# Recognizing a Methionine-Bearing Surface on a Bacterial Thioredoxin Family Protein

The target, a bacterial thioredoxin family protein, poses a problem of mixed chemistry. Flexible, nonpolar methionines lie among threonines, a lysine and loops with exposed backbone. A binder has to cover the greasy atoms while compensating any polar group that it takes away from water.

The target sequence: MLKFQILGTGCAKCNNLADNAKEAAETLGEAVEIEKITDLNEIMTFGCMTTPGLAINGQLVSQGKLLKPDQIMKLIKPSAGE

The starting design, a helical minibinder of 68 residues: SMRERQRRRLLRLYKKWFRIAKKKGASPRTLSQFSNTINILENAPPDDDQLDFIGMILEKLKREVRAQ

Here is the predicted structure of the unmutated complex.
Amino acid sequence: MLKFQILGTGCAKCNNLADNAKEAAETLGEAVEIEKITDLNEIMTFGCMTTPGLAINGQLVSQGKLLKPDQIMKLIKPSAGE
Amino acid sequence: SMRERQRRRLLRLYKKWFRIAKKKGASPRTLSQFSNTINILENAPPDDDQLDFIGMILEKLKREVRAQ
Repeated sequence: MLKFQILGTGCAKCNNLADNAKEAAETLGEAVEIEKITDLNEIMTFGCMTTPGLAINGQLVSQGKLLKPDQIMKLIKPSAGE
Repeated sequence: SMRERQRRRLLRLYKKWFRIAKKKGASPRTLSQFSNTINILENAPPDDDQLDFIGMILEKLKREVRAQ
């Protein structure tokens, strides 16, 4: 089970990132849980200083970018697409 | 432009408070939050929503530094 944390204040980019993360996991056949984190202190605890942020299983992997599904797939399984 | 002026103002304020935080012996985590945000402001021009967020972070960081 993958857990994605979408870090941000609920802006359009944050929602689009959540959709893209869901699509990436579905394409890889991974079970996923999406958590949207909007509390400023919580976002900062991940080390995220600009939105939207993406964390996977509690670890920040991107910030300030609207990642496309294929980019997120590489973060989930960097070697699996070989 | 107003966005570029706000970015430059935030950058100046972040650098000021980074210096204050160093003098007060702020935690490594707090110091890295300043340096990461300075790098973002210098190298990845934020949109308006991102600038607002970065401004809210600054106010939070200032409170943390003052409480040191």

All structures and binding outcomes described here come from computation rather than measurement. Each trial makes one substitution in the binder and compares the result with the reference, the best design up to that point.

## Helices 2 and 3 and the target's methionines

It would seem that I to F at position 57 leaves predicted affinity for the target far lower. In the reference, this helix 3 isoleucine rests against the target's M44 and M49, whereas the phenylalanine variant cannot be placed reliably on the target. A likely explanation is that the rigid ring needs more room than the site offers. Isoleucine stays.

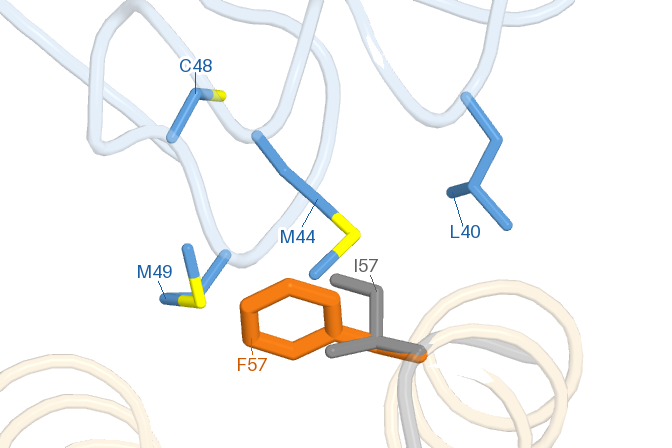
I to F at position 57, overlaid on the reference pose, with the old side chain in gray, the new one in orange and target residues L40, M44, C48 and M49 in blue. Each close-up shows one of several predicted models, with close polar atoms joined by dashes; the text goes by what most predictions agree on, which may be fewer bonds.

Consider N to Q at position 36, which improves predicted binding. Both amides lie against the target's M49 from helix 2. Glutamine is longer by a methylene group, but its partner is the same, so the contacts do not explain the gain. The Q36 variant becomes the reference.

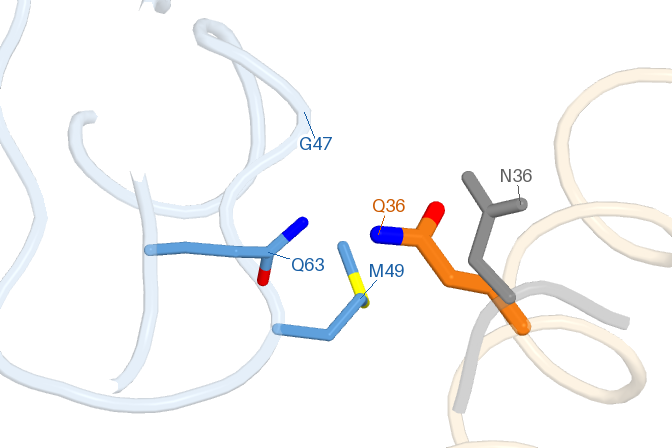
N to Q at position 36, with target residues G47, M49 and Q63.

Once L to I at position 31 is in the sequence, affinity is expected to be essentially unchanged. Although this position also belongs to helix 2, neither isomer keeps up any contact with the target, which probably explains why moving the branch point matters so little. The reference retains leucine.

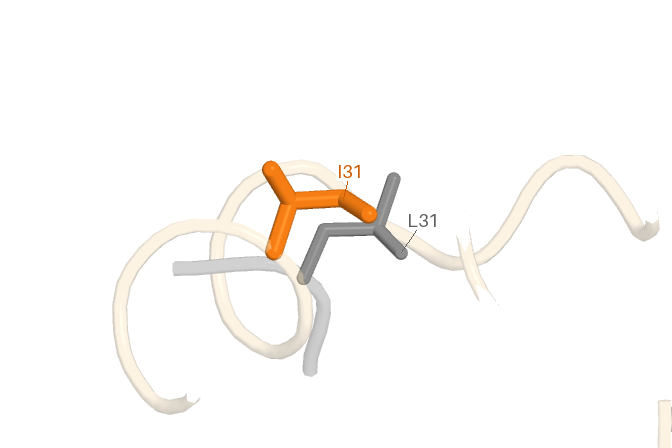
L to I at position 31, with no target residue near enough to be shown.

On the matter of Q to I at position 33, modelled binding suffers. The helix 2 glutamine lies against the target's M49, and isoleucine reaches M44 as well. Elsewhere, however, the binder's Q36 parts from target M49, and its L61 from target M44. The local gain may come at the expense of the surrounding fit, and the substitution is dropped.

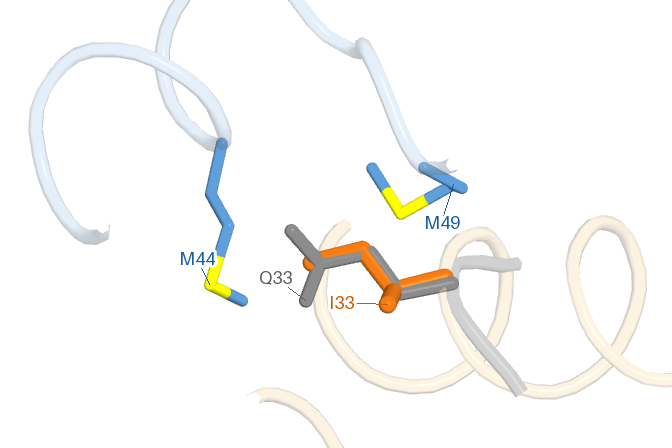
Q to I at position 33, with target residues M44 and M49.

It would seem that F to Y at position 53 leaves computed affinity much lower. From helix 3, phenylalanine nestles among the target's T9, L40, I43, M49, T50 and T51. Tyrosine keeps most of these neighbours, loses T9 and forms a hydrogen bond to the backbone of target C48. That bond apparently fails to repay the cost of stripping water from the hydroxyl and fitting it into a snug site. F53 remains.

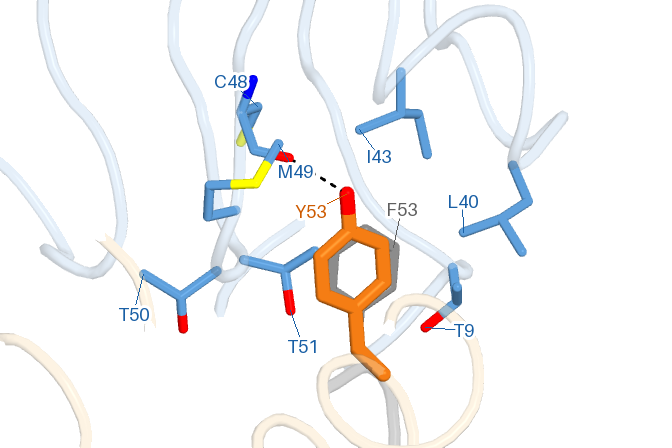
F to Y at position 53, among target residues T9, L40, I43, C48, M49, T50 and T51.

Consider Q to F at position 33, which worsens predicted binding. The ring preserves glutamine's contact with target M49 and spreads onto M44 and G47. Thus both a branched and an aromatic side chain touch more of the target yet fare worse, suggesting that a flexible, polar residue suits this spot better. The reference keeps Q33.

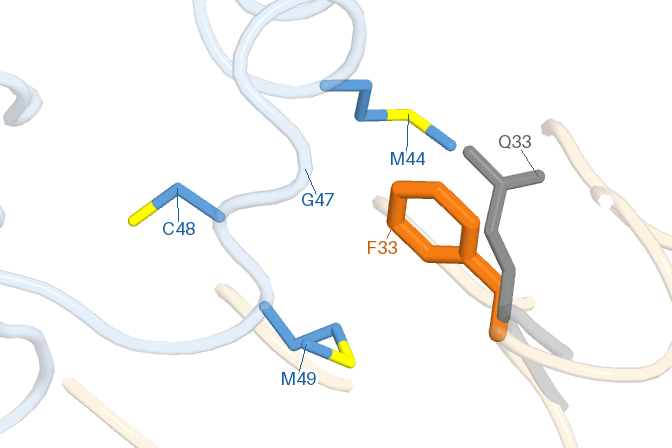
Q to F at position 33, with target residues M44, G47, C48 and M49.

Once I to V at position 57 is in the sequence, affinity is predicted to be higher. Valine, smaller by one carbon, stays against the target's M44 and gives up isoleucine's contact with M49. Taken with the phenylalanine trial at this position, the result points to limited space, where a small side chain may let helix 3 settle more comfortably. V57 joins Q36 in the reference.

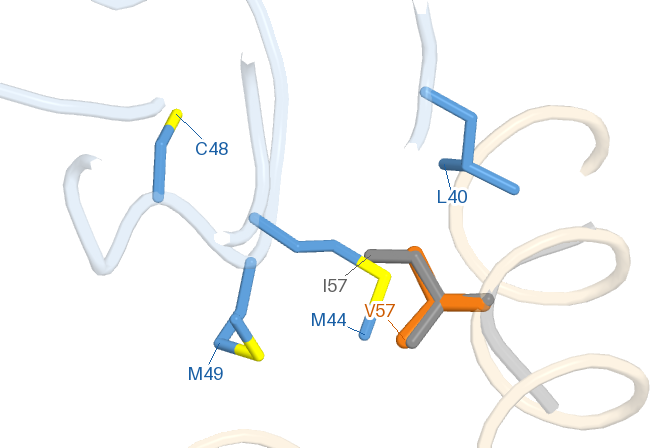
I to V at position 57, with target residues L40, M44, C48 and M49.

## The connecting loop and the helices on either side

On the matter of D to T at position 47, predicted binding suffers severely. The aspartate, in the loop between helices 2 and 3, forms a salt bridge with the target's K13. With neutral threonine, no dependable model of the complex emerges. The charge pair plausibly helps to orient the binder, although aspartate may also shape the loop. D47 is retained.

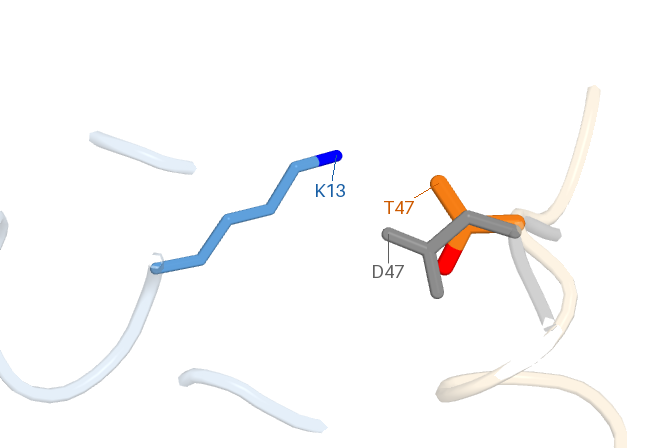
D to T at position 47, with target residue K13.

It would seem that I to V at position 40 leaves modelled affinity lower. Either side chain meets the target's T50 from helix 2, so no partner is lost, but valine may fill the space less completely. The same trimming that helps at binder position 57 is unfavorable here, and isoleucine stays.

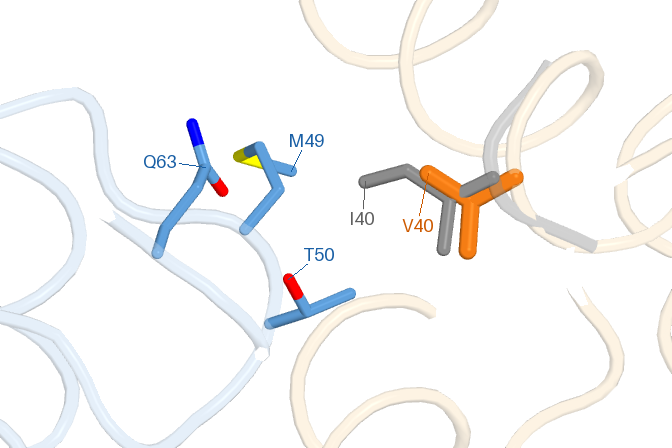
I to V at position 40, with target residues M49, T50 and Q63.

Consider T to I at position 37, which greatly worsens computed binding. This helix 2 threonine only grazes the target's M49, while isoleucine makes full contact. Since that methionine already adjoins the binder's Q33, Q36 and F53, added bulk may disturb a shared fit, though the contacts alone do not account for so large a loss. The substitution is set aside.

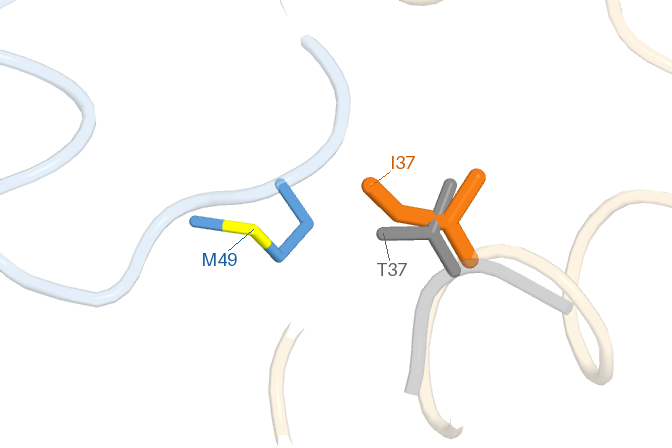
T to I at position 37, with target residue M49.

Once F to N at position 53 is in the sequence, affinity is expected to be far lower. The reference ring sits against the target's L40, I43, M49, T50 and T51, but the asparagine variant has no trustworthy bound arrangement. A small amide presumably cannot replace that broad nonpolar surface. Together with the tyrosine trial, this suggests a site suited to a ring without polar groups, and F53 stays.

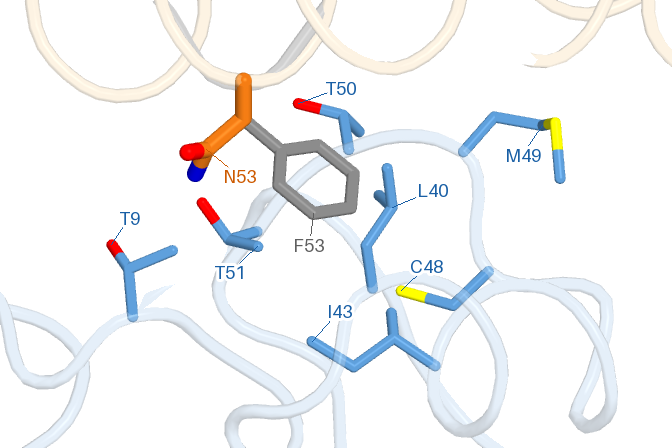
F to N at position 53, overlaid on the reference pose, with target residues T9, L40, I43, C48, M49, T50 and T51.

On the matter of Q to M at position 36, predicted binding is practically unaffected. In the current reference, glutamine touches the target's M49 and also forms a hydrogen bond with its Q63. Methionine keeps the M49 contact without the bond. Either that bond is worth little or nonpolar contact makes up for it. Glutamine is carried forward.

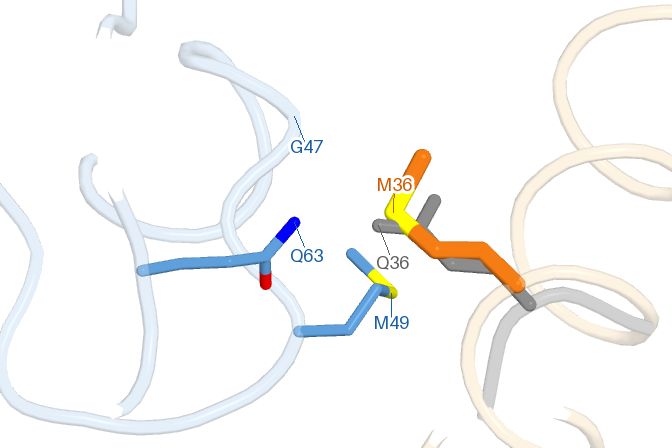
Q to M at position 36, with target residues G47, M49 and Q63.

## Helix 1 and the margins of the interface

It would seem that Y to F at position 14 leaves predicted affinity higher. Neither ring, on helix 1, has a lasting contact with the target, but in the variant the binder's Q36 gains a hydrogen bond to the backbone of target G47. Removing the hydroxyl may adjust how the binder's helices fit together, although the new bond need not be the cause of the gain. F14 enters the reference.

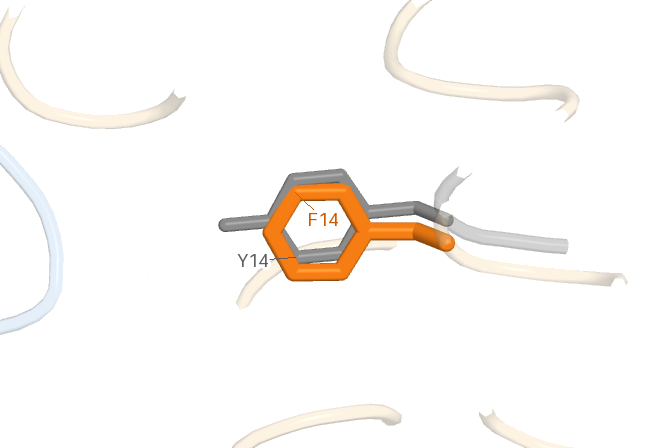
Y to F at position 14, with no target residue near enough to be shown.

Consider K to L at position 60, which weakens modelled binding. The helix 3 lysine lies along the target's L40, N41 and M44. Leucine keeps the nonpolar partners but loses N41. Lysine's long hydrocarbon stem and charged tip probably suit this partly polar surface better, and it is retained.

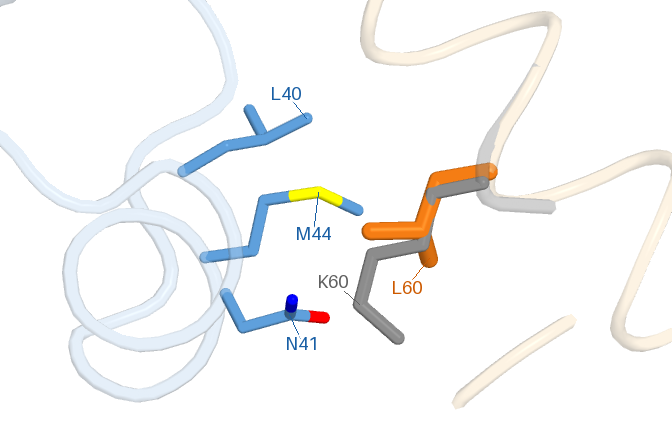
K to L at position 60, with target residues L40, N41 and M44.

Once Q to T at position 36 is in the sequence, computed affinity is about the same. Threonine still touches the target's M49 but lacks glutamine's hydrogen bond to the backbone of target G47. With glutamine, methionine and threonine faring alike, neither length nor a particular hydrogen bond seems decisive, and asparagine's poorer showing remains unexplained. Q36 stays.

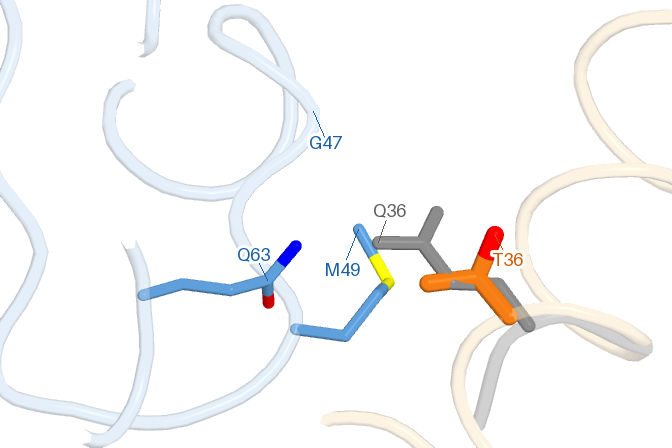
Q to T at position 36, with target residues G47, M49 and Q63.

On the matter of D to M at position 49, predicted binding suffers. Aspartate, at the start of helix 3, rests against the target's C11, while methionine merely brushes C11 and T9. The binder's Q33 gains a hydrogen bond to the backbone of target M44, evidently without making up the difference. The looser contact may be responsible, as may the loss of a negative charge that can stabilize a helix's first turn. D49 is kept.

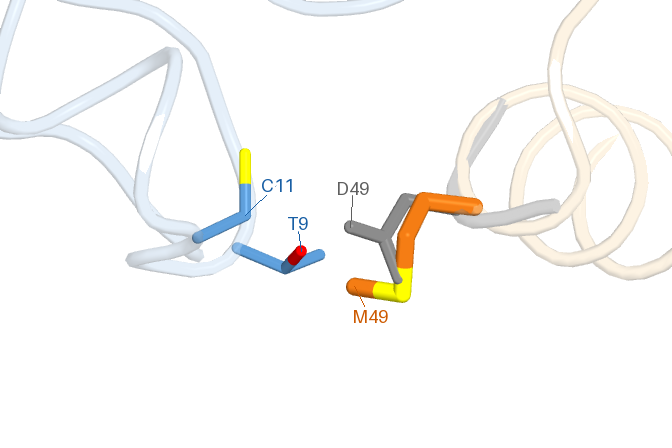
D to M at position 49, with target residues T9 and C11.

## The interface as a whole

The best design overall combines N to Q at position 36, I to V at position 57 and Y to F at position 14. Its predicted binding is far better than that of the starting design, and its interface is modelled with confidence.

Its sequence: SMRERQRRRLLRLFKKWFRIAKKKGASPRTLSQFSQTINILENAPPDDDQLDFIGMVLEKLKREVRAQ

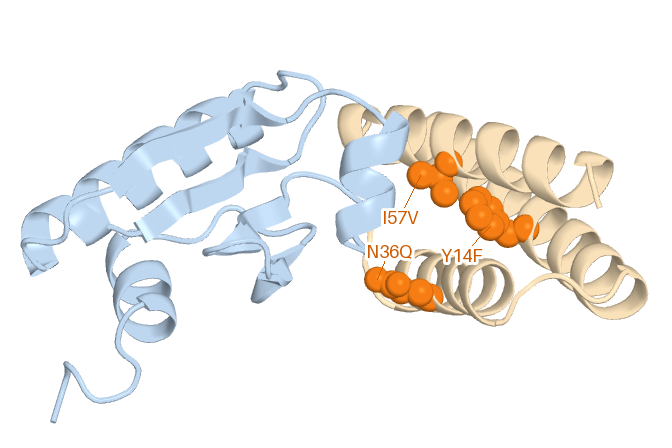
The whole final complex, with the target in pale blue, the binder in pale orange and the substituted side chains F14, Q36 and V57 as orange spheres.

The predictions favor a closely fitted nonpolar center. Binder position 53 calls for phenylalanine, seated among the target's L40, I43 and the loop from M49 to T51. Position 57 does best with a small valine against target M44, while position 40 prefers the fuller isoleucine against target T50. The binder's I54, M56 and L61 extend this surface, though no trial tests them. Away from the target, phenylalanine is preferred to tyrosine at position 14.

Around that center, the predictions favor polar binder residues: aspartate at 47 opposite target K13, aspartate at 49 beside target C11, lysine at 60 along target N41, and glutamine at 33 and threonine at 37 next to target M49. Position 36 accepts glutamine, methionine or threonine. The binder's R29 and Q50, also untested, supply hydrogen bonds to the target's backbone.

The changes to avoid are polar groups at position 53, an aromatic ring at 57, loss of the charge at 47, and hydrophobic replacements at 33, 37, 49 or 60. Above all, more contact with the target's methionines does not by itself improve predicted binding, which appears to depend on how well the side chains around them fit together.